User: What is the target, and where is its binding site?

Target: MAEISLSPEQLTSQAAVYSNARDQIEAAIQTVNTANGEMQAHWKGSAFQSYLEQYQQLHGDVVKFQELLSSINQQLVSYANTVSERDTADANSFGFKG

Starting antibody Fv: VH: QVQLQESGPGLVKPSETLSLTCTVSGFSVTLAHVHWVRQAPGKGLEWLGVIYSNGNTHYNTPFTSRLTISVDTSKNQFSLKLSSVTAADTAVYYCARQDFGAFDHWGQGTLVTVSS VL: EIVLTQSPDFQSVTPKEKVTITCRASQSVWGNLHWYQQKPDQSPKLLIKHASELESGIPSRFSGSGSGTDFTLTINSLEAEDAATYYCQQNIAYPPTFGQGTKLEIK

Predicted complex (target, then binder):
């Protein structure tokens, strides 16, 4: 099985993709929540109330997706730390102290 | 250990631009949402704006024409500029990191007085 | 914007007593309400996130409850170091907003 070829810095950079995506989703949700609040002040029809109910039901799934993105970020950061510790140990065991 | 520290001039003349810096450590500036919040003497907390990890900003409505928030990743610094200040802009200014909606770490704050 | 109204504005309290502070939102924030403590000349400090989740390092005498529009911060056995101003905050919609604050003093 192939070993990972990314440096600790590259792994941390790749991990950032997932936390950035989570954060973009959070910002979009805040924008939608703001819009829903303004619409609720002006629109009292049953169609809008049905939309709000559906939105609330789906919100839980969006939070689970954000948690998954956070978990992937944390796993990649943890692996980057492991690679960094291994590289330091390897350098010390070969007698080079840079 | 996550740290944020505000800095900048403590006195600004009316009609000039208030310019502050938030220097951070213990987290990557490309991975964080940083907010600016102010507190007038003896008053409550007022949210000014946010810069997201992707560099996008959102400002509180009263400040949209006067406020600029930016980041310099090479210096681990966030910046706030508020133009055309008046005495009403006298406050302690804070930067704060967001984690899952909550502001989990705050700077110590810096007092800015707007006076002739 | 979502207005958060705290009650009371001020309370003078005796050590070891139970203190309750409320926060009412002008529209539902679901469970997305946070509580901060601010001592004189200090920055705010996060106590409770998402209505009831105690932040790491915060004493267990602090607790939070509520959902929707009505939230409560409780200090079950007040200590002298708890004299401070307390703020609730929502950050689910723009702009994020804070309550007006509740100041606790020790008798």

Advisor: The target is an ESAT-6-like protein from Streptococcus. Its site is helical and largely polar, spanning Ser13 to Thr34 and Tyr55 to Ser70. Numbering runs sequentially along each chain, including the binder's VH and VL. All structures and outcomes here are computed, and none is confirmed by experiment.

User: The start is our working design. VH Ser53 hydrogen-bonds to target Asn20, while VL Tyr94 rests on Gln30 and Thr31 and makes a backbone hydrogen bond with Thr34. Where does VH Ser53→Thr with VL Tyr94→Asp land?

Advisor: Far below the working design in predicted binding. No reliable pose emerges, and the effects of the two substitutions cannot be separated.

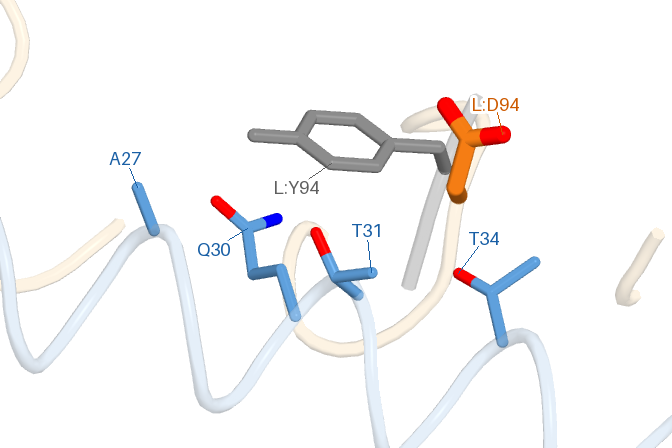
VL Tyr94→Asp overlaid on the earlier pose, with the old side chain gray, the new orange, and target Gln30, Thr31 and Thr34 blue. In every panel, a dashed line is a polar contact in that particular model; the description keeps to bonds found in a majority of the models.

User: How does replacing that same ring alone, with VL Tyr94→Leu, affect affinity?

Advisor: Predicted affinity falls sharply. The new contacts are uncertain, but hydrophobicity alone seems insufficient here: a branched leucine may cover target Gln30 and Thr31 less well than a flat ring.

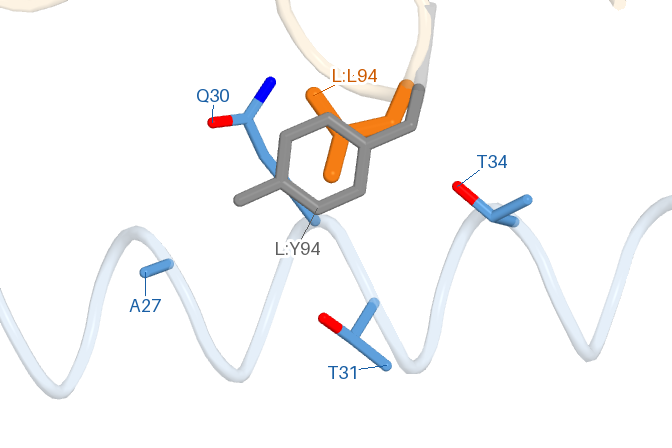
VL Tyr94→Leu overlaid near target Gln30, Thr31 and Thr34.

User: Is combining VH Leu31→Asp, VL Ile92→Leu and VL Ala93→Val harmful? Leu31 touches target Ala16, Ile92 has a backbone hydrogen bond with Asn33, and Ala93 sits against Asn33 and Thr34.

Advisor: Yes, it is predicted to harm binding. The mutant cannot be placed reliably, so the cause stays open.

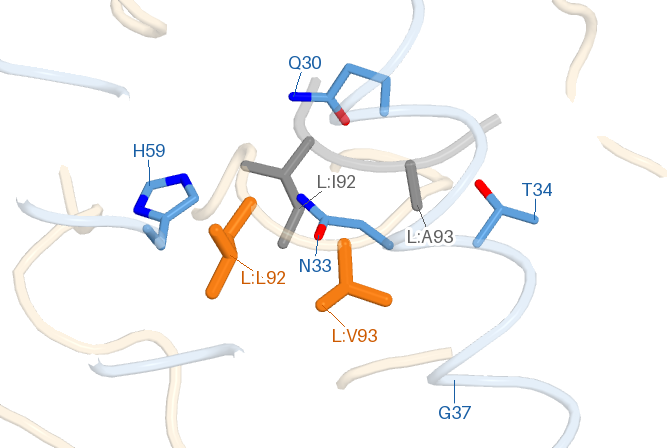
VL Ile92→Leu and Ala93→Val near target Asn33 and Thr34.

User: Do VH Asn54→His, VL Asn91→Tyr and VL Tyr94→Phe make a better binder? Asn54 grazes target Asn20 and Gln24, and Asn91 hydrogen-bonds to target Gln30, which Tyr94 also touches.

Advisor: No, a poorer one is predicted, with an uncertain pose. Disturbed contacts around Gln30 are one possible reason.

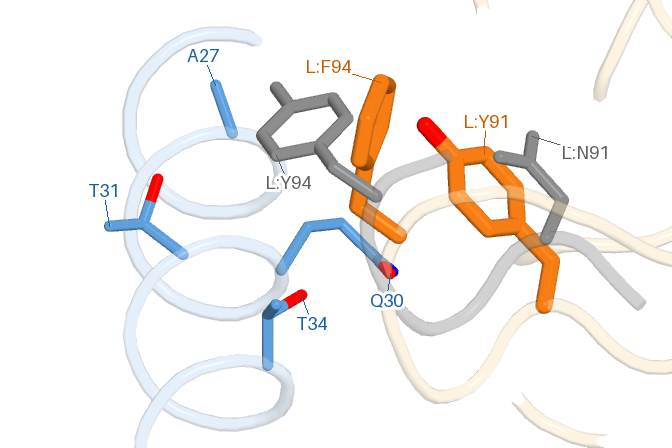
VL Tyr94→Phe and Asn91→Tyr near target Gln30 and Thr31.

User: Where does VL Asn91→Asp alone land, changing that partner of target Gln30?

Advisor: Below the working design, as modelled. There is no dependable pose, but aspartate keeps asparagine's shape while adding charge and removing a hydrogen-bond donor. That may suit Gln30 and the target's nearby Glu26 poorly.

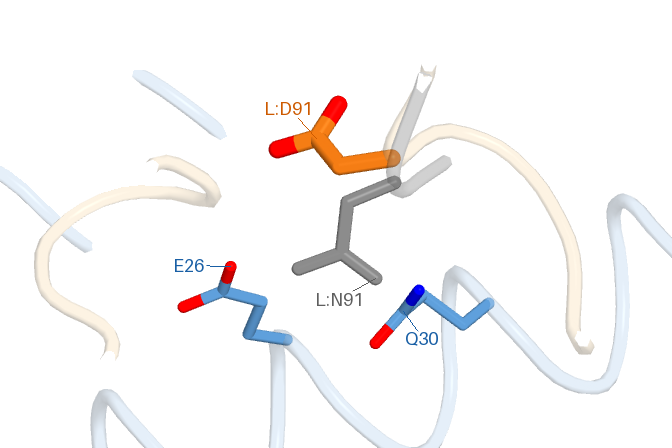
VL Asn91→Asp overlaid near target Glu26 and Gln30.

User: Evaluate VL Asn91→Asp together with VL Tyr94→Phe, both at contacts with target Gln30.

Advisor: Computed affinity drops steeply, and the pose is unresolved. The loss exceeds that with Asp91 alone, suggesting that the tyrosine hydroxyl matters in this setting, although the earlier Phe94 combination suffers less.

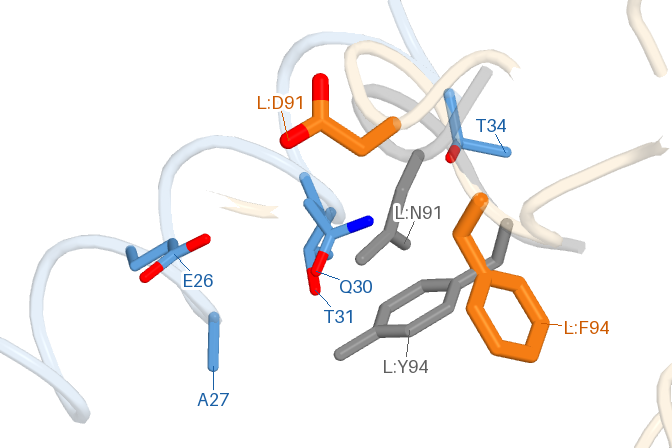
VL Tyr94→Phe and Asn91→Asp overlaid near target Glu26, Gln30 and Thr31.

User: Is VH Ser53→Tyr, at the hydrogen bond to target Asn20, likely to hurt?

Advisor: Yes, binding is expected to suffer greatly. No trustworthy pose shows why, but a large ring may not fit where serine does.

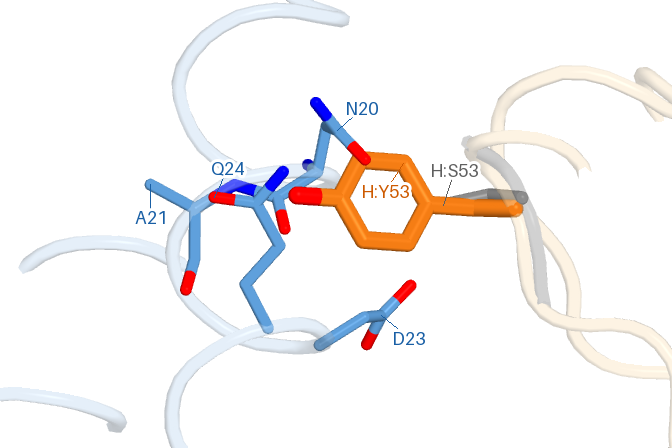
VH Ser53→Tyr overlaid near target Asn20 and Gln24.

User: VH Phe100, in CDR-H3, lies against target Arg22. Is the Phe100→Pro mutant a better binder?

Advisor: No, it is predicted to be poorer. Its placement is unclear, though proline removes the aromatic surface and could also distort the loop.

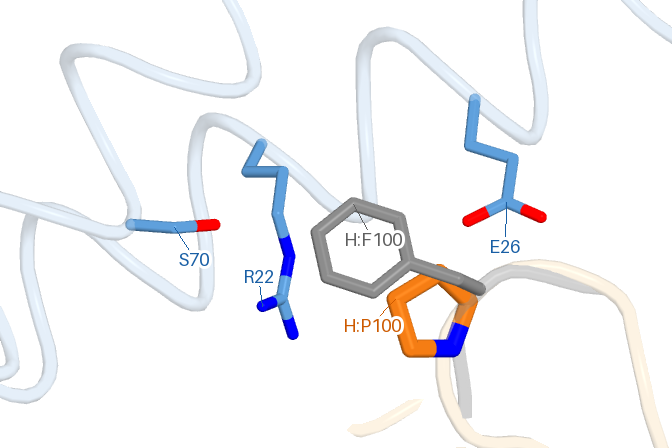
VH Phe100→Pro overlaid near target Arg22, Glu26 and Ser70.

User: Where do VH Tyr52→Val, VH Asn54→His and VL Trp30→Asn land together? Tyr52 covers target Ala27, Asn54 skims Asn20 and Gln24, and Trp30 meets Tyr55, Gln56 and His59.

Advisor: Far below the working design in the predictions, without a settled pose. Losing two aromatic side chains may cost packing, but no substitution is isolated.

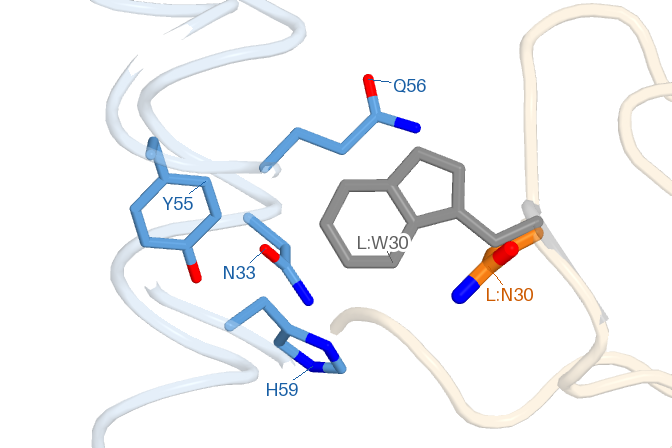
VL Trp30→Asn overlaid near target Tyr55, Gln56 and His59.

User: Evaluate VH Gln98→His with VL Trp30→Ser and VL Asn91→Ala. Gln98 hydrogen-bonds to target Glu26 and Asn91 to Gln30, while Trp30 covers the His59 patch.

Advisor: Modelled affinity decreases greatly. The new contacts cannot be trusted, but the mutant plausibly gives up both hydrogen bonds and packing.

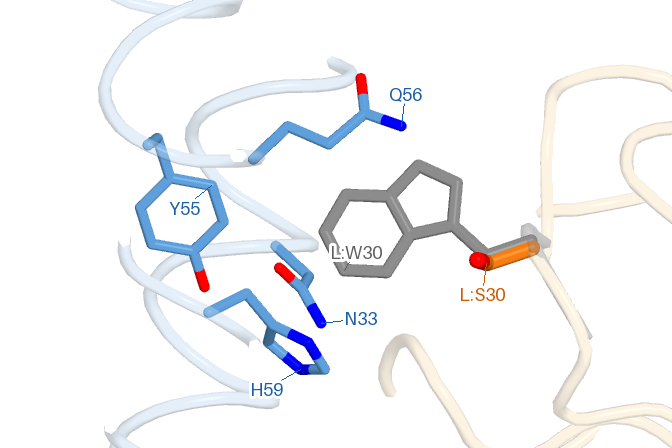
VL Trp30→Ser overlaid near target Tyr55, Gln56 and His59.

User: Is VH Leu31→Asn with VH Asn54→Gly harmful? Leu31 rests on target Ala16, and Asn54 only brushes Asn20 and Gln24.

Advisor: No, it is predicted to be neutral, and the start remains the working design. Asn31 lightly touches target Ala16, Ser19 and Asn20, while Gly54 makes no lasting contact. Neither original side chain appears essential here.

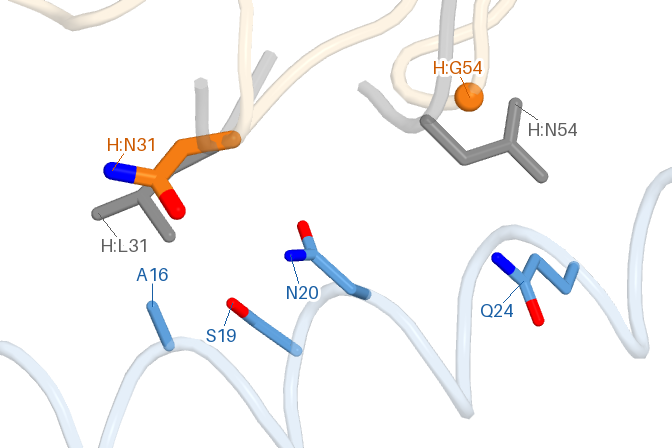
VH Leu31→Asn and Asn54→Gly near target Ala16, Asn20 and Gln24.

User: Do VH Phe100→Trp and VL Ile92→Tyr make a better binder? Phe100 leans on target Arg22, and Ile92 has its backbone bond with Asn33.

Advisor: Yes, a far better one is predicted, and it becomes the working design. Trp100 lies against target Arg22, Glu26, Gln66, Glu67 and Ser70, with a hydrogen bond to Glu26 and a backbone one with Asp23. Tyr92 keeps the backbone bond with Asn33 and adds packing and further hydrogen bonding there. Elsewhere, VL Asn32 gains a bond to target Glu26, while VL Trp30 loses Tyr55.

The larger indole probably helps by spanning both helical stretches and offering an NH donor, though this pair does not show each substitution's share.

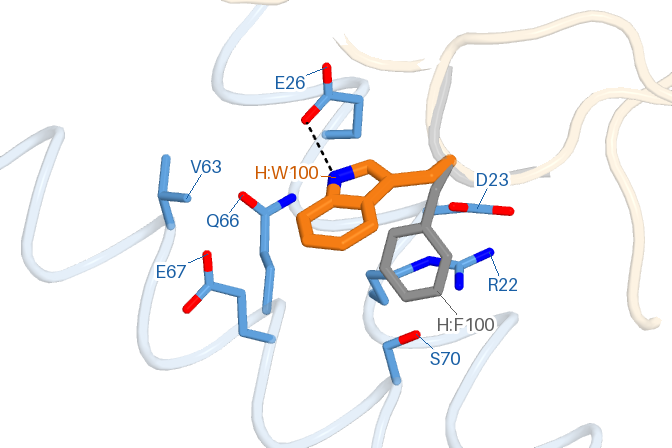
VH Phe100→Trp near target Arg22, Glu26, Gln66 and Glu67, with the old binder overlaid on the new pose.

User: VL Trp30 now rests on target Gln56 and His59. Where does Trp30→Asp land?

Advisor: Above the working design in predicted binding, so it is carried forward. Asp30 hydrogen-bonds to His59. A carboxylate is a good partner for histidine, and here that bond may be worth more than the ring's limited packing.

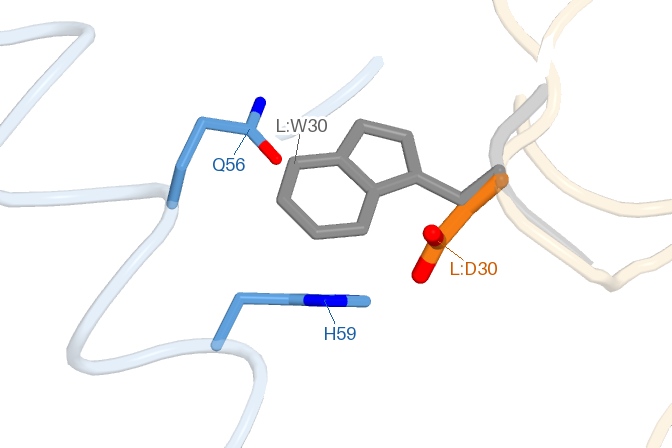
VL Trp30→Asp near target Gln56 and His59.

User: Evaluate VH Tyr52→Asn with VL Asp30→Trp and VL Pro96→Gln. Tyr52 covers target Ala27, Asp30 bonds to His59, and Pro96 has no consistent contact.

Advisor: Predicted affinity increases, making this the working design. Asn52 only grazes Ala27, while the restored Trp30 spreads across target Ile29, Asn33, Tyr55 and His59. Gln96 hydrogen-bonds to target Gln30, and VL Asn91 switches from Gln30 to Glu26. VH Asp99 also no longer sits close to the like-charged target Asp23.

The rearranged polar network may explain the gain. Since tryptophan returns alongside other substitutions, this does not show that it beats aspartate by itself.

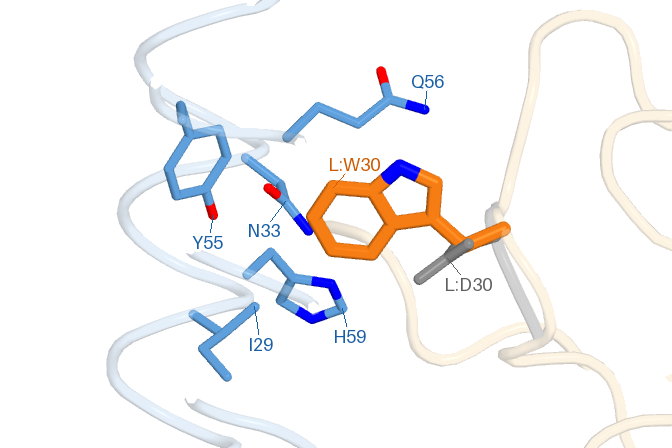
VL Asp30→Trp near target Ile29, Asn33, Tyr55 and His59.

User: Are His33→Met, Ser53→Gly and Asp99→Gln, all in VH, harmful together? His33 and Ser53 hydrogen-bond to target Asn20, His33 also touches Asp23 and Gln24, and Asp99 forms a salt bridge with Arg22.

Advisor: Yes, the predicted harm is large. Met33 lies against target Asp23, Gln24 and Ala27, Gly53 loses contact, and Gln99 merely brushes Ser19, Asn20 and Asp23. VH Trp100 also trades target Glu26 and Gln66 for Ser19 and Asn73. The new contacts apparently cannot replace the salt bridge and lost hydrogen bonds.

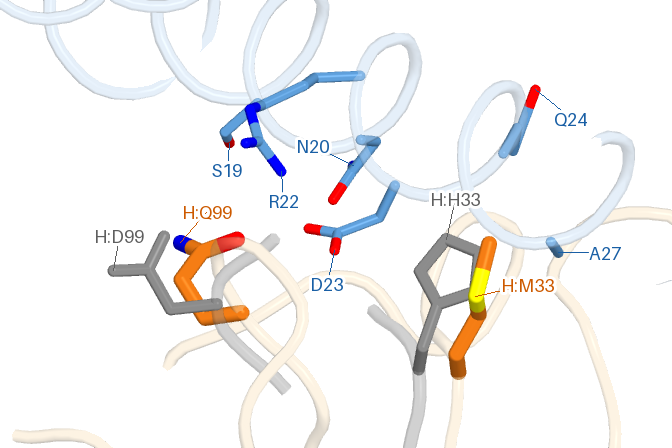
VH His33→Met and Asp99→Gln near target Asn20, Arg22 and Asp23.

User: VH Trp100 contacts target Arg22, Asp23, Glu26, Gln66 and Glu67. Is the Trp100→Phe mutant a better binder?

Advisor: No, it is predicted to be far poorer. Phe100 keeps Arg22 and the backbone bond with Asp23, but meets Ser19, Ser70 and Asn73 in place of Glu26, Gln66 and Glu67. VH Asp99 loses its salt bridge too. This single substitution isolates tryptophan's value, which probably comes from its reach and a hydrogen bond that phenylalanine's ring cannot donate.

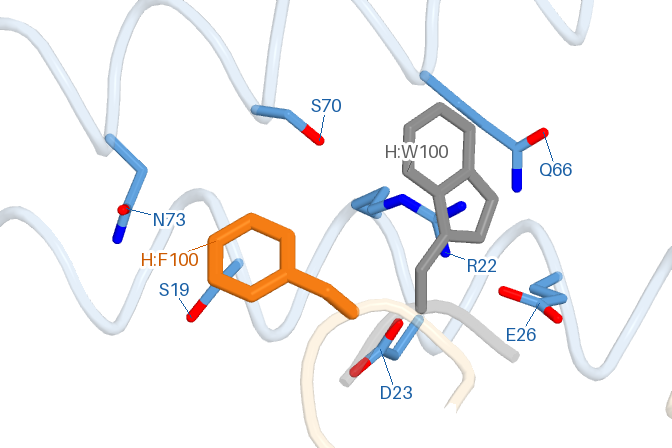
VH Trp100→Phe near target Arg22, Glu26 and Ser70.

User: Where does VH His33→Asn with VL Trp30→His land? His33 engages target Asn20, Asp23 and Gln24, and Trp30 covers Ile29, Asn33, Tyr55 and His59.

Advisor: Far below the working design, as computed. Asn33 of VH hydrogen-bonds to target Gln24, VL His30 scarcely reaches target Gln56, and the pose shifts. Smaller side chains on both chains may leave the binder less firmly seated.

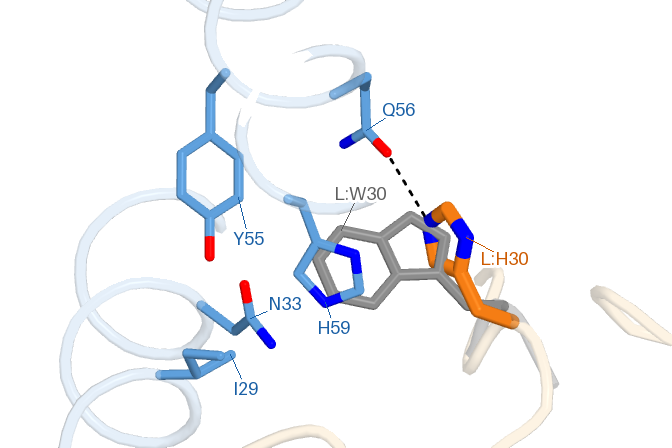
VL Trp30→His near target Ile29, Tyr55, Gln56 and His59.

User: Evaluate VH Leu31→Asn, VH Asp99→Asn and VL Trp30→Thr together. Leu31 touches target Ala16, Val17 and Asn20, Asp99 pairs with Arg22, and Trp30 covers the same patch.

Advisor: Expected affinity decreases. Asn31 loses Val17 but hydrogen-bonds to Asn20, Asn99 replaces the salt bridge with a hydrogen bond, and Thr30 just grazes target His59. VL Asn32 also loses its bond to target Glu26. Since Asn31 is tolerated in an earlier pair, the other substitutions seem likelier causes.

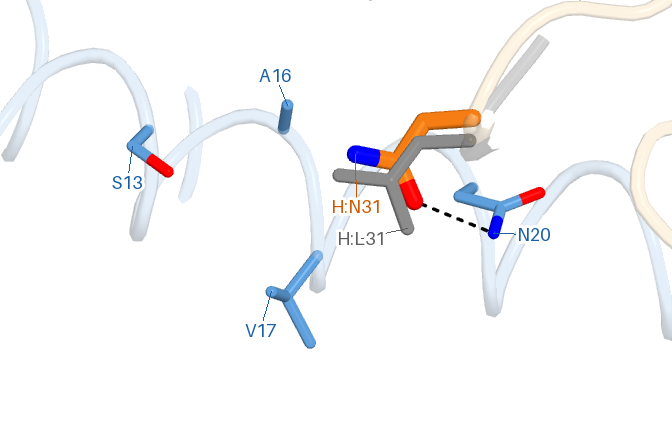
VH Leu31→Asn near target Ala16, Val17 and Asn20.

User: Which design ranks best overall?

Advisor: The one carrying VH Tyr52→Asn, VH Phe100→Trp, VL Ile92→Tyr and VL Pro96→Gln, with VL Trp30 as at the start. It is predicted to bind far better than the starting design, with a confidently modelled interface.

Final design: VH: QVQLQESGPGLVKPSETLSLTCTVSGFSVTLAHVHWVRQAPGKGLEWLGVINSNGNTHYNTPFTSRLTISVDTSKNQFSLKLSSVTAADTAVYYCARQDWGAFDHWGQGTLVTVSS VL: EIVLTQSPDFQSVTPKEKVTITCRASQSVWGNLHWYQQKPDQSPKLLIKHASELESGIPSRFSGSGSGTDFTLTINSLEAEDAATYYCQQNYAYPQTFGQGTKLEIK

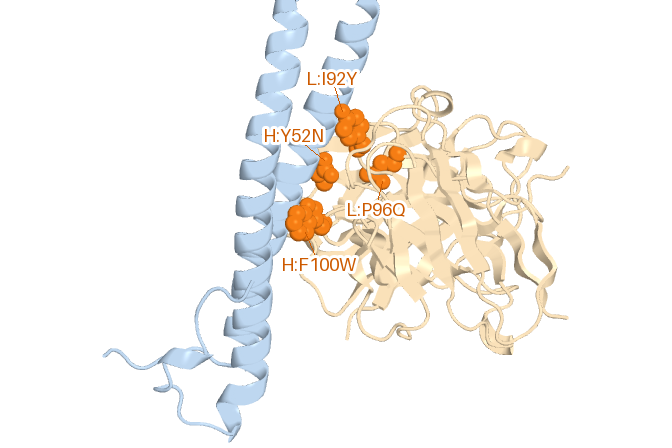
The final complex, with the target pale blue, the binder pale orange and side chains that differ from the start as orange spheres.

User: What does this target want from a binder?

Advisor: The predictions favor aromatic side chains set among well-matched polar partners. The clearest case is VH Trp100, which packs between target Arg22 and Gln66 and hydrogen-bonds to Glu26. In VL, they favor Tyr94 over target Gln30 and Thr31, and a neutral amide at position 91. VL position 30 can use either a broadly packed tryptophan or an aspartate bonded to target His59.

Support for the rest comes mostly from combined substitutions: acidic VH Asp99 for target Arg22, VH His33 and small, polar Ser53 for Asn20, VL Tyr92 for Asn33, and VL Gln96 for Gln30.

The predictions disfavor phenylalanine or proline at VH 100, bulky tyrosine at VH 53, leucine at VL 94, and a negative charge at VL 91 near target Glu26.